A helical surface that mixes exposed hydrophobic side chains with charged ones sets a binder two tasks: cover the greasy patches, and leave each charge with water or a suitable partner. Here the surface belongs to a DUF86 domain-containing protein from Bacillota, and the binder is a nanobody. All structures and binding effects below are computed predictions, not experimental results.

Target sequence: MVKREIVISRIDKLNEYINILKSVKKYDKKKYIDDPLIYGSSERFLHLSIECVLDIGNHVISDMRYRKPENDKDIFLVLYENKIINEKLKNNLCNMAGFRNILVYDYMKLDRGLVYDTINNNLKDIEAFVKIIVEYI

Starting nanobody: EVQLVESGGGLVQPGGSLTLSCAASGSTSGILITAWYRQAPGKKRELVAGIYPDGFTLYMDSVKGRFTISRDNAKNSVYLQMNSLRAEDTAVYYCAALLFIRGVFLEYWGQGTLVTVSS

In silico complex, binder last:
Amino acid sequence: MVKREIVISRIDKLNEYINILKSVKKYDKKKYIDDPLIYGSSERFLHLSIECVLDIGNHVISDMRYRKPENDKDIFLVLYENKIINEKLKNNLCNMAGFRNILVYDYMKLDRGLVYDTINNNLKDIEAFVKIIVEYI
Amino acid sequence: EVQLVESGGGLVQPGGSLTLSCAASGSTSGILITAWYRQAPGKKRELVAGIYPDGFTLYMDSVKGRFTISRDNAKNSVYLQMNSLRAEDTAVYYCAALLFIRGVFLEYWGQGTLVTVSS
């Protein structure tokens, strides 16, 4: 059984971050890249969003007593194996877990265009994950 | 609406220290980042350091280990402790905040405070 209160708390924070990130779409890519306050905040909240997704996934796996993941990407493979998410969502979330490491590893060399594209193209994957988890719990 | 007021600038010798202060007033609950920028004569304004609501900090490489950004929520203030100052740190230092209110990003800037590092 999934402990609802812990997962709901994580979902609430995640929705807060997603709401902020959705407003990035109001900026064209050039304006985004030229504004350190906007891209700095966006990078931080995207990182926190991915952490929330990983944390939620871990809670579900532990509470349902599925096999233990070997690494962060394996979290989504375990959820896929147990029919919680489909293959497309698994692949997209795995890519996003890898992207998190780029967000914090080399701040000065971070490709701001790539972050912009990720926000605008891949928040829907996080939203889909949240919707599935809410229905599951 | 937010107002930001910087203080603490002045003349200091190389190797010296200064503490800059940024006092925020007004509706500060939506702040996503508070940051220090600086602008030397003839140069572009550049990000120096930033602090997020969760306490995470960032620094430009040339100031890491020398500058520390911190926040006092009770005073609605953000500080920049500048140690081991160098001539290239001479600039007008600006406090800036990005807010997110009702789905809109709003930027607020202080008036600036001059830091001069000279013998």
């Amino acid at each position: 059984m999934v402990k609802r209160e812990i997962v709901i708390s994580r979902i609430d924070k995640l929705n807060e971050y997603i709401n902020i990130l959705k407003s990035v779409k109001k900026y064209d890519k050039k304006k985004y890249i030229d504004d350190p306050l906007i891209y700095g905040s966006s990078e931080r909240f995207l990182h926190l969003s991915i952490e929330c997704v990983l944390d939620i996934g871990n809670h579900v796996i532990s509470d349902m007593r599925y096999r233990k993941p070997e690494n962060d990407k394996d979290i989504f493979l375990v959820l896929y194996e147990n029919k919680i998410i489909n293959e497309k969502l698994k692949n997209n979330l795995c890519n996003m877990a890898g992207f998190r490491n780029i967000l914090v590893y080399d701040y000065m060399k971070l490709d701001r265009g790539l972050v912009y594209d990720t926000i605008n193209n891949n928040l829907k994957d996080i939203e889909a994950f949240v919707k599935i988890i809410v229905e599951y719990i | 609406e937010v107002q930001l007021v910087e203080s603490g600038g002045g003349l200091v010798q190389p190797g010296g220290s200064l503490t800059l202060s940024c006092a925020a007033s007004g509706s500060t609950s939506g702040i996503l980042i508070t940051a220090w920028y600086r602008q030397a004569p003839g140069k572009k304004r550049e990000l120096v350091a930033g602090i997020y609501p969760d306490g995470f900090t960032l620094y430009m490489d040339s100031v890491k280990g020398r500058f520390t950004i911190s926040r006092d929520n009770a005073k609605n203030s953000v500080y920049l402790q500048m140690n081991s100052l160098r001539a290239e740190d001479t600039a007008v230092y600006y406090c800036a905040a990005l807010l997110f209110i009702r789905g809109v990003f709003l930027e607020y800037w202080g008036q600036g405070t001059l830091v001069t590092v000279s013998s």

Numbering runs sequentially along each chain rather than following an antibody scheme, and every mutation is in the binder. Initially, CDR1 and CDR3 cover target I20, L37 and their neighbours, while CDR2 gathers around target R44.

The first variant is F100->L, in CDR3, where the phenylalanine rests against target N19, I20 and S23. Predicted affinity is higher, and the mutation is kept. Leucine still touches target I20 and S23, and binder F105 gains a backbone hydrogen bond to target Y27. The smaller side chain may let the loop settle more comfortably.

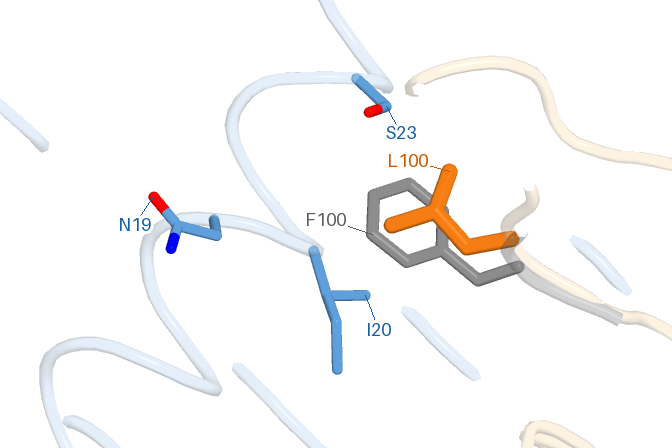
F100->L, with the old side chain in gray, the new one in orange, and target N19, I20 and S23 in blue. In every panel, a dashed line is a polar contact in that particular model; the text follows the consensus of the predictions, so the two can differ.

L100->Y replaces that leucine, which lies on target I20 and S23. The variant is far inferior by the score, so leucine stays. No reliable bound arrangement emerges. Since phenylalanine also trails leucine, a ring may be too bulky here, and tyrosine's hydroxyl could add a cost for shedding water.

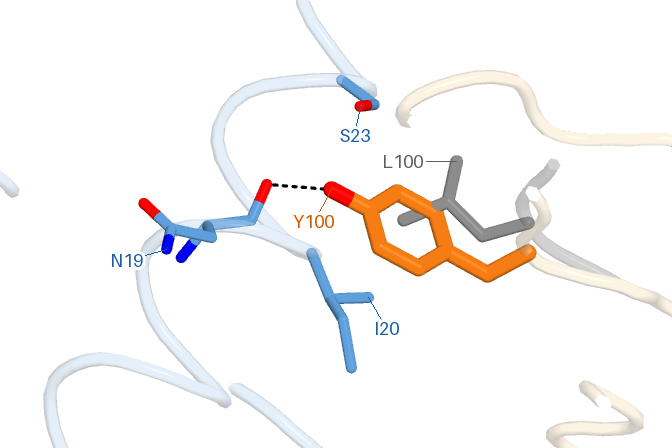
L100->Y beside target N19, I20 and S23.

P53->F changes a CDR2 proline that has no consistent contact with the target. Predicted affinity is lower, and proline is retained. The complex is too uncertain for contacts to explain why, though proline's rigid backbone may help shape the loop.

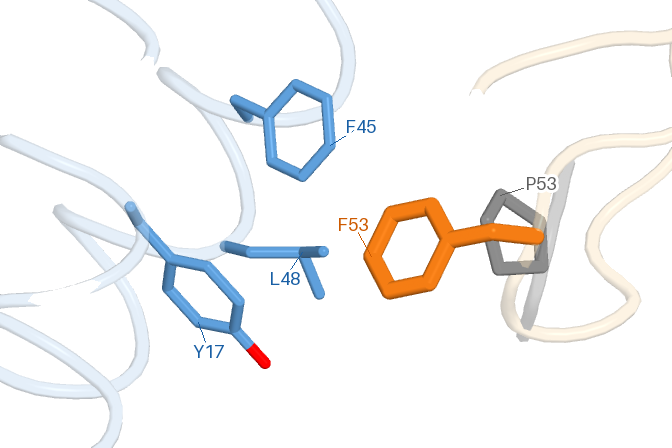
P53->F near target Y17, F45 and L48.

I33->L + L100->Y alters CDR1's contact with target L37 and CDR3's with target I20 and S23. By the score, the pair is inferior to the best design so far and is dropped. The nanobody cannot be placed with confidence. Tyrosine's earlier result could account for the loss, leaving the effect of L33 in the binder unknown.

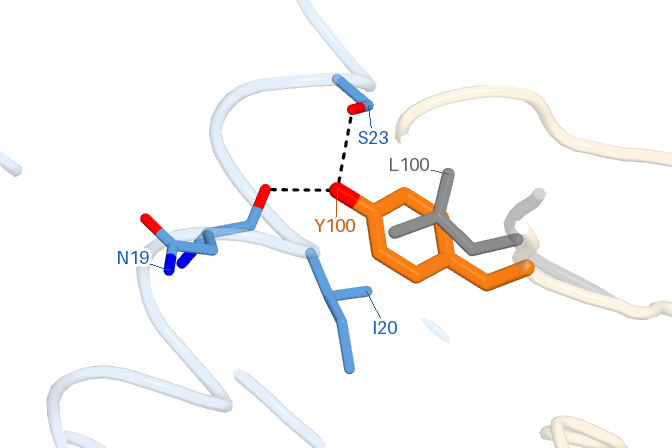
L100->Y, one of the paired mutations, with target N19, I20 and S23.

V104->E + E107->T relocates a negative charge within CDR3. The valine only grazes target K26 and Y27, while the original glutamate lies against target L37, close to the acidic target D35. Predicted affinity is much higher, and both mutations carry forward. Binder E104 stays at the fringe, T107 just brushes target L37, and binder Y52 picks up target S41. Relief of repulsion from target D35 is a plausible cause, but neither mutation is tested alone.

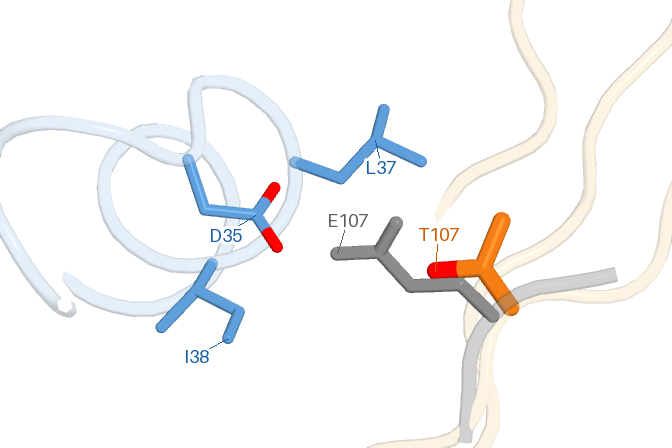
E107->T next to target D35, L37 and I38.

A35->K + F56->Y changes a CDR1 alanine that scarcely reaches target L37 and a CDR2 phenylalanine that leans on target R44. This variant proves far inferior by the score and is discarded. It yields no dependable structure. A long, charged lysine may fit poorly near a hydrophobic patch, although the tyrosine could also contribute.

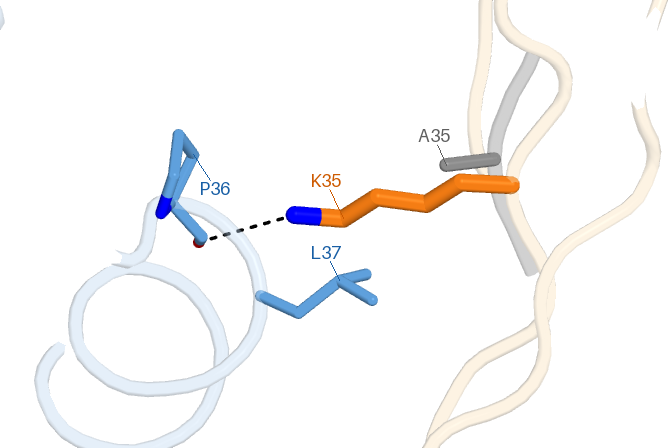
A35->K with target P36 and L37.

Y52->H replaces a CDR2 tyrosine that touches target G40, S41 and R44 and hydrogen-bonds to that glycine's backbone. The result is superior by the score and becomes the best design so far. Histidine keeps only the contact with target R44, but binder I33, L47 and T107 now meet target S41, P36 and L37, respectively. The smaller ring probably allows closer seating elsewhere, outweighing the lost hydrogen bond.

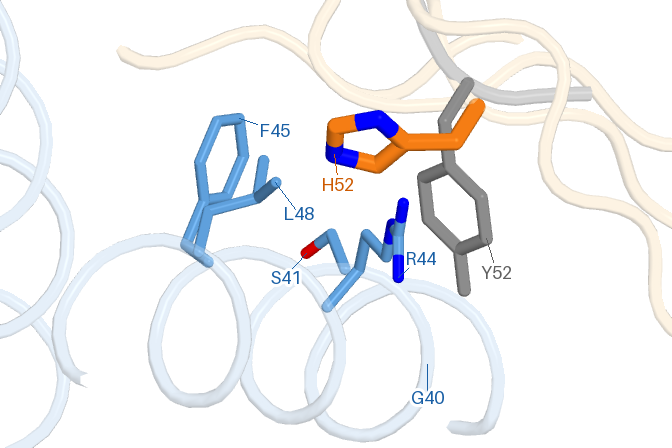
Y52->H among target G40, S41 and R44.

L32->V + F105->Q changes two hydrophobic residues. The CDR1 leucine contacts target I20 and F45, and the CDR3 phenylalanine spans target S23, V24, Y27 and I38. Predicted affinity is much lower, so neither mutation is kept. The binding geometry is unresolved. Shortening one side chain and making the other polar probably uncovers hydrophobic surface, though their shares cannot be separated.

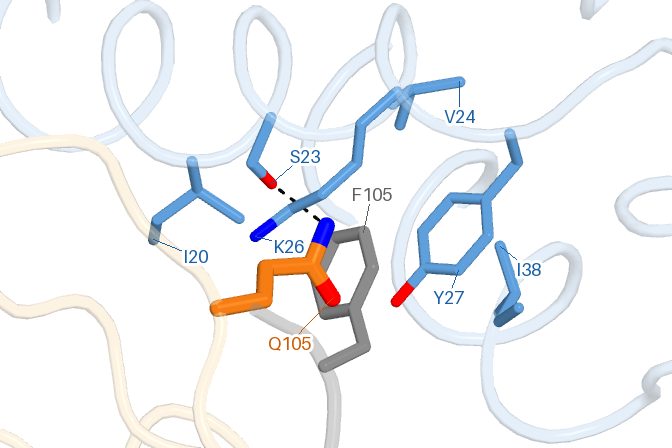
F105->Q facing target S23, V24, Y27 and I38.

H52->Y + G103->E changes the histidine on target R44 and a CDR3 glycine whose backbone hydrogen-bonds to target K26. The combination is inferior by the score and is set aside. Tyrosine recovers its bond to target G40, while glutamate touches target K26 without the backbone bond. Binder I33, L47 and D61 lose contact with target S41, P36 and M108, respectively. The earlier comparison at position 52 suggests that tyrosine explains at least part of the loss.

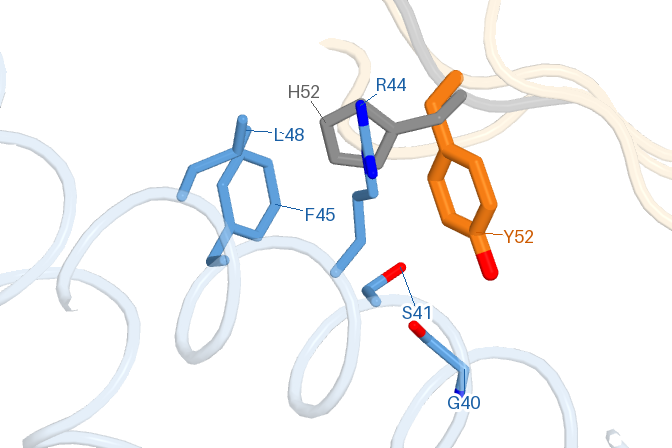
H52->Y alongside target G40, S41 and R44.

F105->S swaps the ring lying across target S23, V24, Y27 and I38 for a small polar group. Predicted affinity is lower, and phenylalanine remains. Serine hydrogen-bonds to target S23 and preserves the contacts with target Y27, but no longer reaches target V24 or I38. The new bond apparently cannot repay the lost hydrophobic burial.

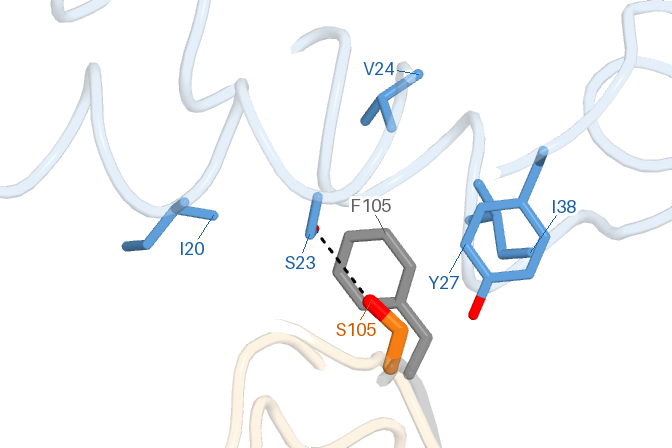
F105->S with target S23, V24, Y27 and I38.

T107->Y puts a ring where the CDR3 threonine meets target L37. By the score this is inferior, so threonine stays. The tyrosine touches target L37 and hydrogen-bonds to target D35, but binder F105 loses its backbone bond to target Y27. Accommodating the ring may disturb the rest of the loop.

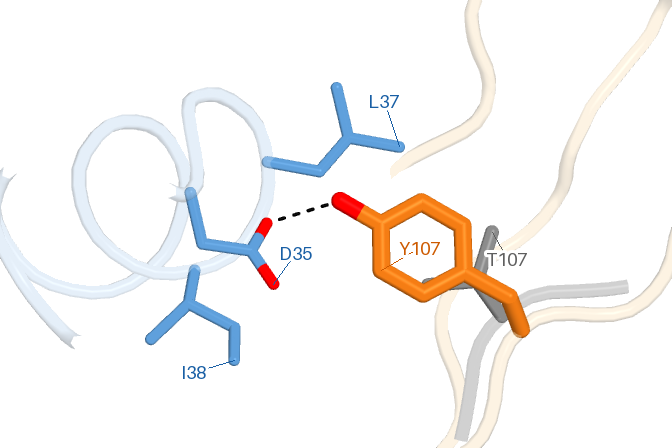
T107->Y near target D35, L37 and I38.

E104->L + F105->D changes the glutamate skirting target K26 and Y27, along with the phenylalanine covering target V24, I38 and their neighbours. Predicted affinity is far lower, and the pair is rejected. The nanobody shifts: leucine reaches target I20 and aspartate forms a salt bridge with target K26, but binder I33 and Y37 leave target L37. The new interactions seem a poor exchange for the original hydrophobic fit.

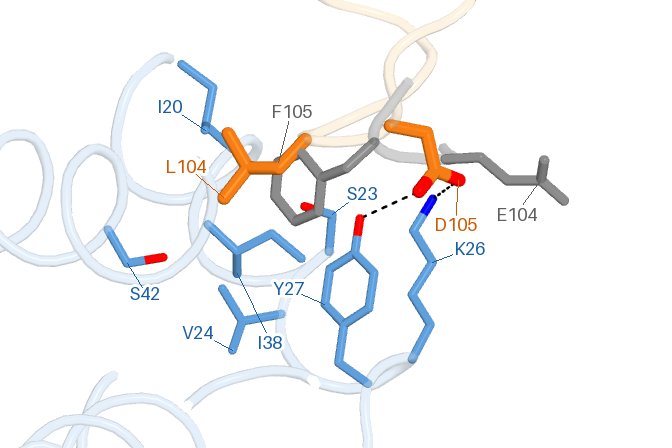
E104->L + F105->D amid target I20, V24, K26, Y27 and I38.

I33->V + G103->E alters the CDR1 isoleucine on target L37 and S41 and the glycine bonded to target K26. The variant is inferior by the score and is not adopted. Valine retains only target L37, while glutamate trades the backbone bond for a salt bridge to target K26. Exposed salt bridges often add little, and either the shorter side chain or the loss of glycine's flexibility could cost more.

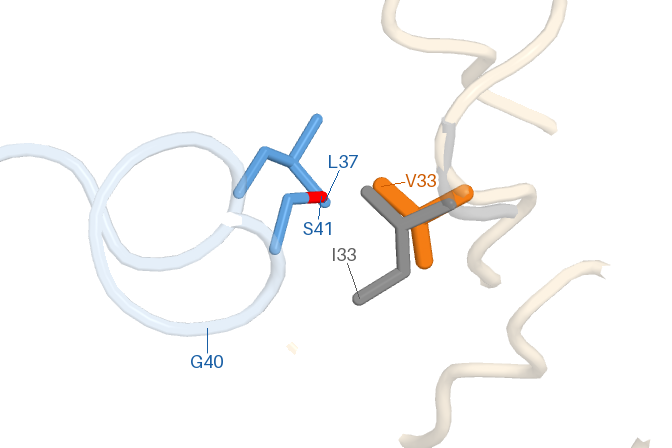
I33->V beside target L37, G40 and S41.

H52->N + D54->Y changes two CDR2 partners of target R44: the histidine resting against it and the aspartate salt-bridged to it. Predicted affinity is much lower, and both original residues stay. No trustworthy placement is found. Removing the arginine's countercharge is a likely cause, but the asparagine may matter too.

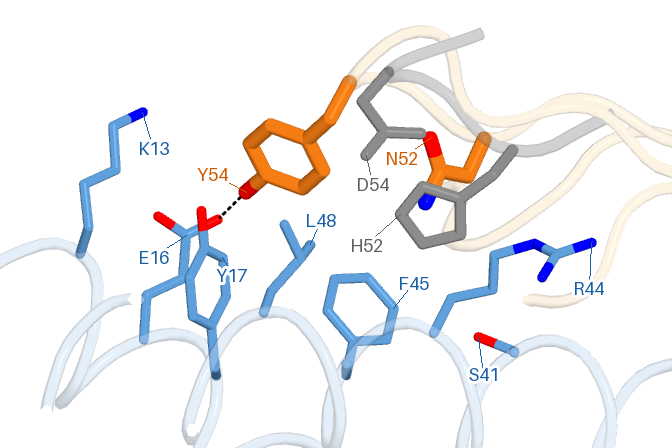
H52->N + D54->Y around target S41, R44, F45 and L48.

H52->Y + L100->F restores two starting residues, replacing the histidine on target R44 and the leucine on target I20 and S23. Against the best design so far, it is far inferior by the score and is dropped. The bond to target G40 and the contact with target N19 return, and binder E104 gains a salt bridge to target K26. However, binder F105 loses its backbone bond to target Y27, and binder I33 and T107 lose target S41 and L37, respectively. This fits the idea that both larger rings hinder seating elsewhere.

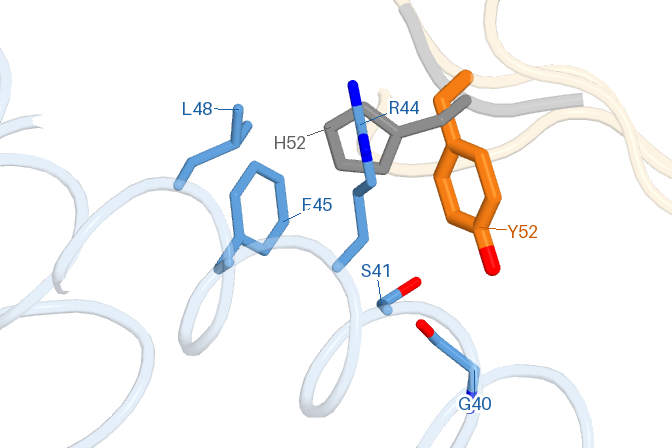
H52->Y, one of the two reversions, with target G40, S41 and R44.

The best design overall carries Y52->H + F100->L + V104->E + E107->T. Its predicted affinity is much higher than that of the starting nanobody, and its interface is modelled with confidence.

Final sequence: EVQLVESGGGLVQPGGSLTLSCAASGSTSGILITAWYRQAPGKKRELVAGIHPDGFTLYMDSVKGRFTISRDNAKNSVYLQMNSLRAEDTAVYYCAALLLIRGEFLTYWGQGTLVTVSS

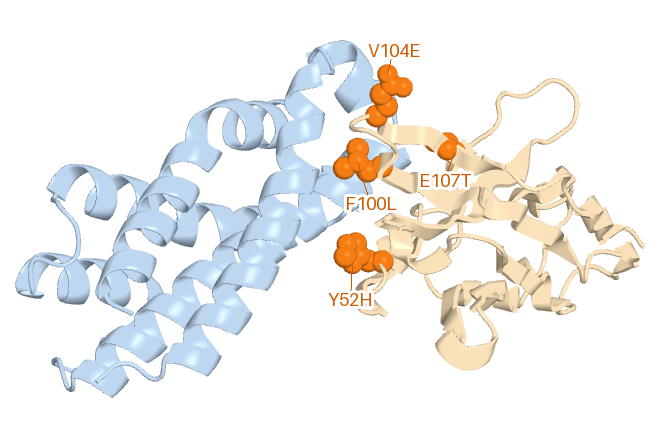
The final complex, with the target in pale blue, the binder in pale orange, and side chains that differ from the start as orange spheres.

The predictions favor a binder that covers the target's hydrophobic surface: binder L32 and L100 on target I20, binder I33, Y37 and L98 on target L37, and a large nonpolar F105 across target V24, Y27 and I38. The backbone at binder G103 and F105 supplies hydrogen bonds to target K26 and Y27. Around target R44, the favored arrangement is the binder's acidic D54 flanked by a compact H52 and an aromatic F56. Near target D35, it is a small, neutral threonine at binder position 107, introduced together with E104.

The predictions argue against aromatic rings at binder position 100, tyrosine at 52 or 107, small polar residues at 105, and phenylalanine in place of P53. A negative charge beside target D35 is probably also best avoided, as is any added hydrogen bond or salt bridge that comes at the expense of the surrounding fit.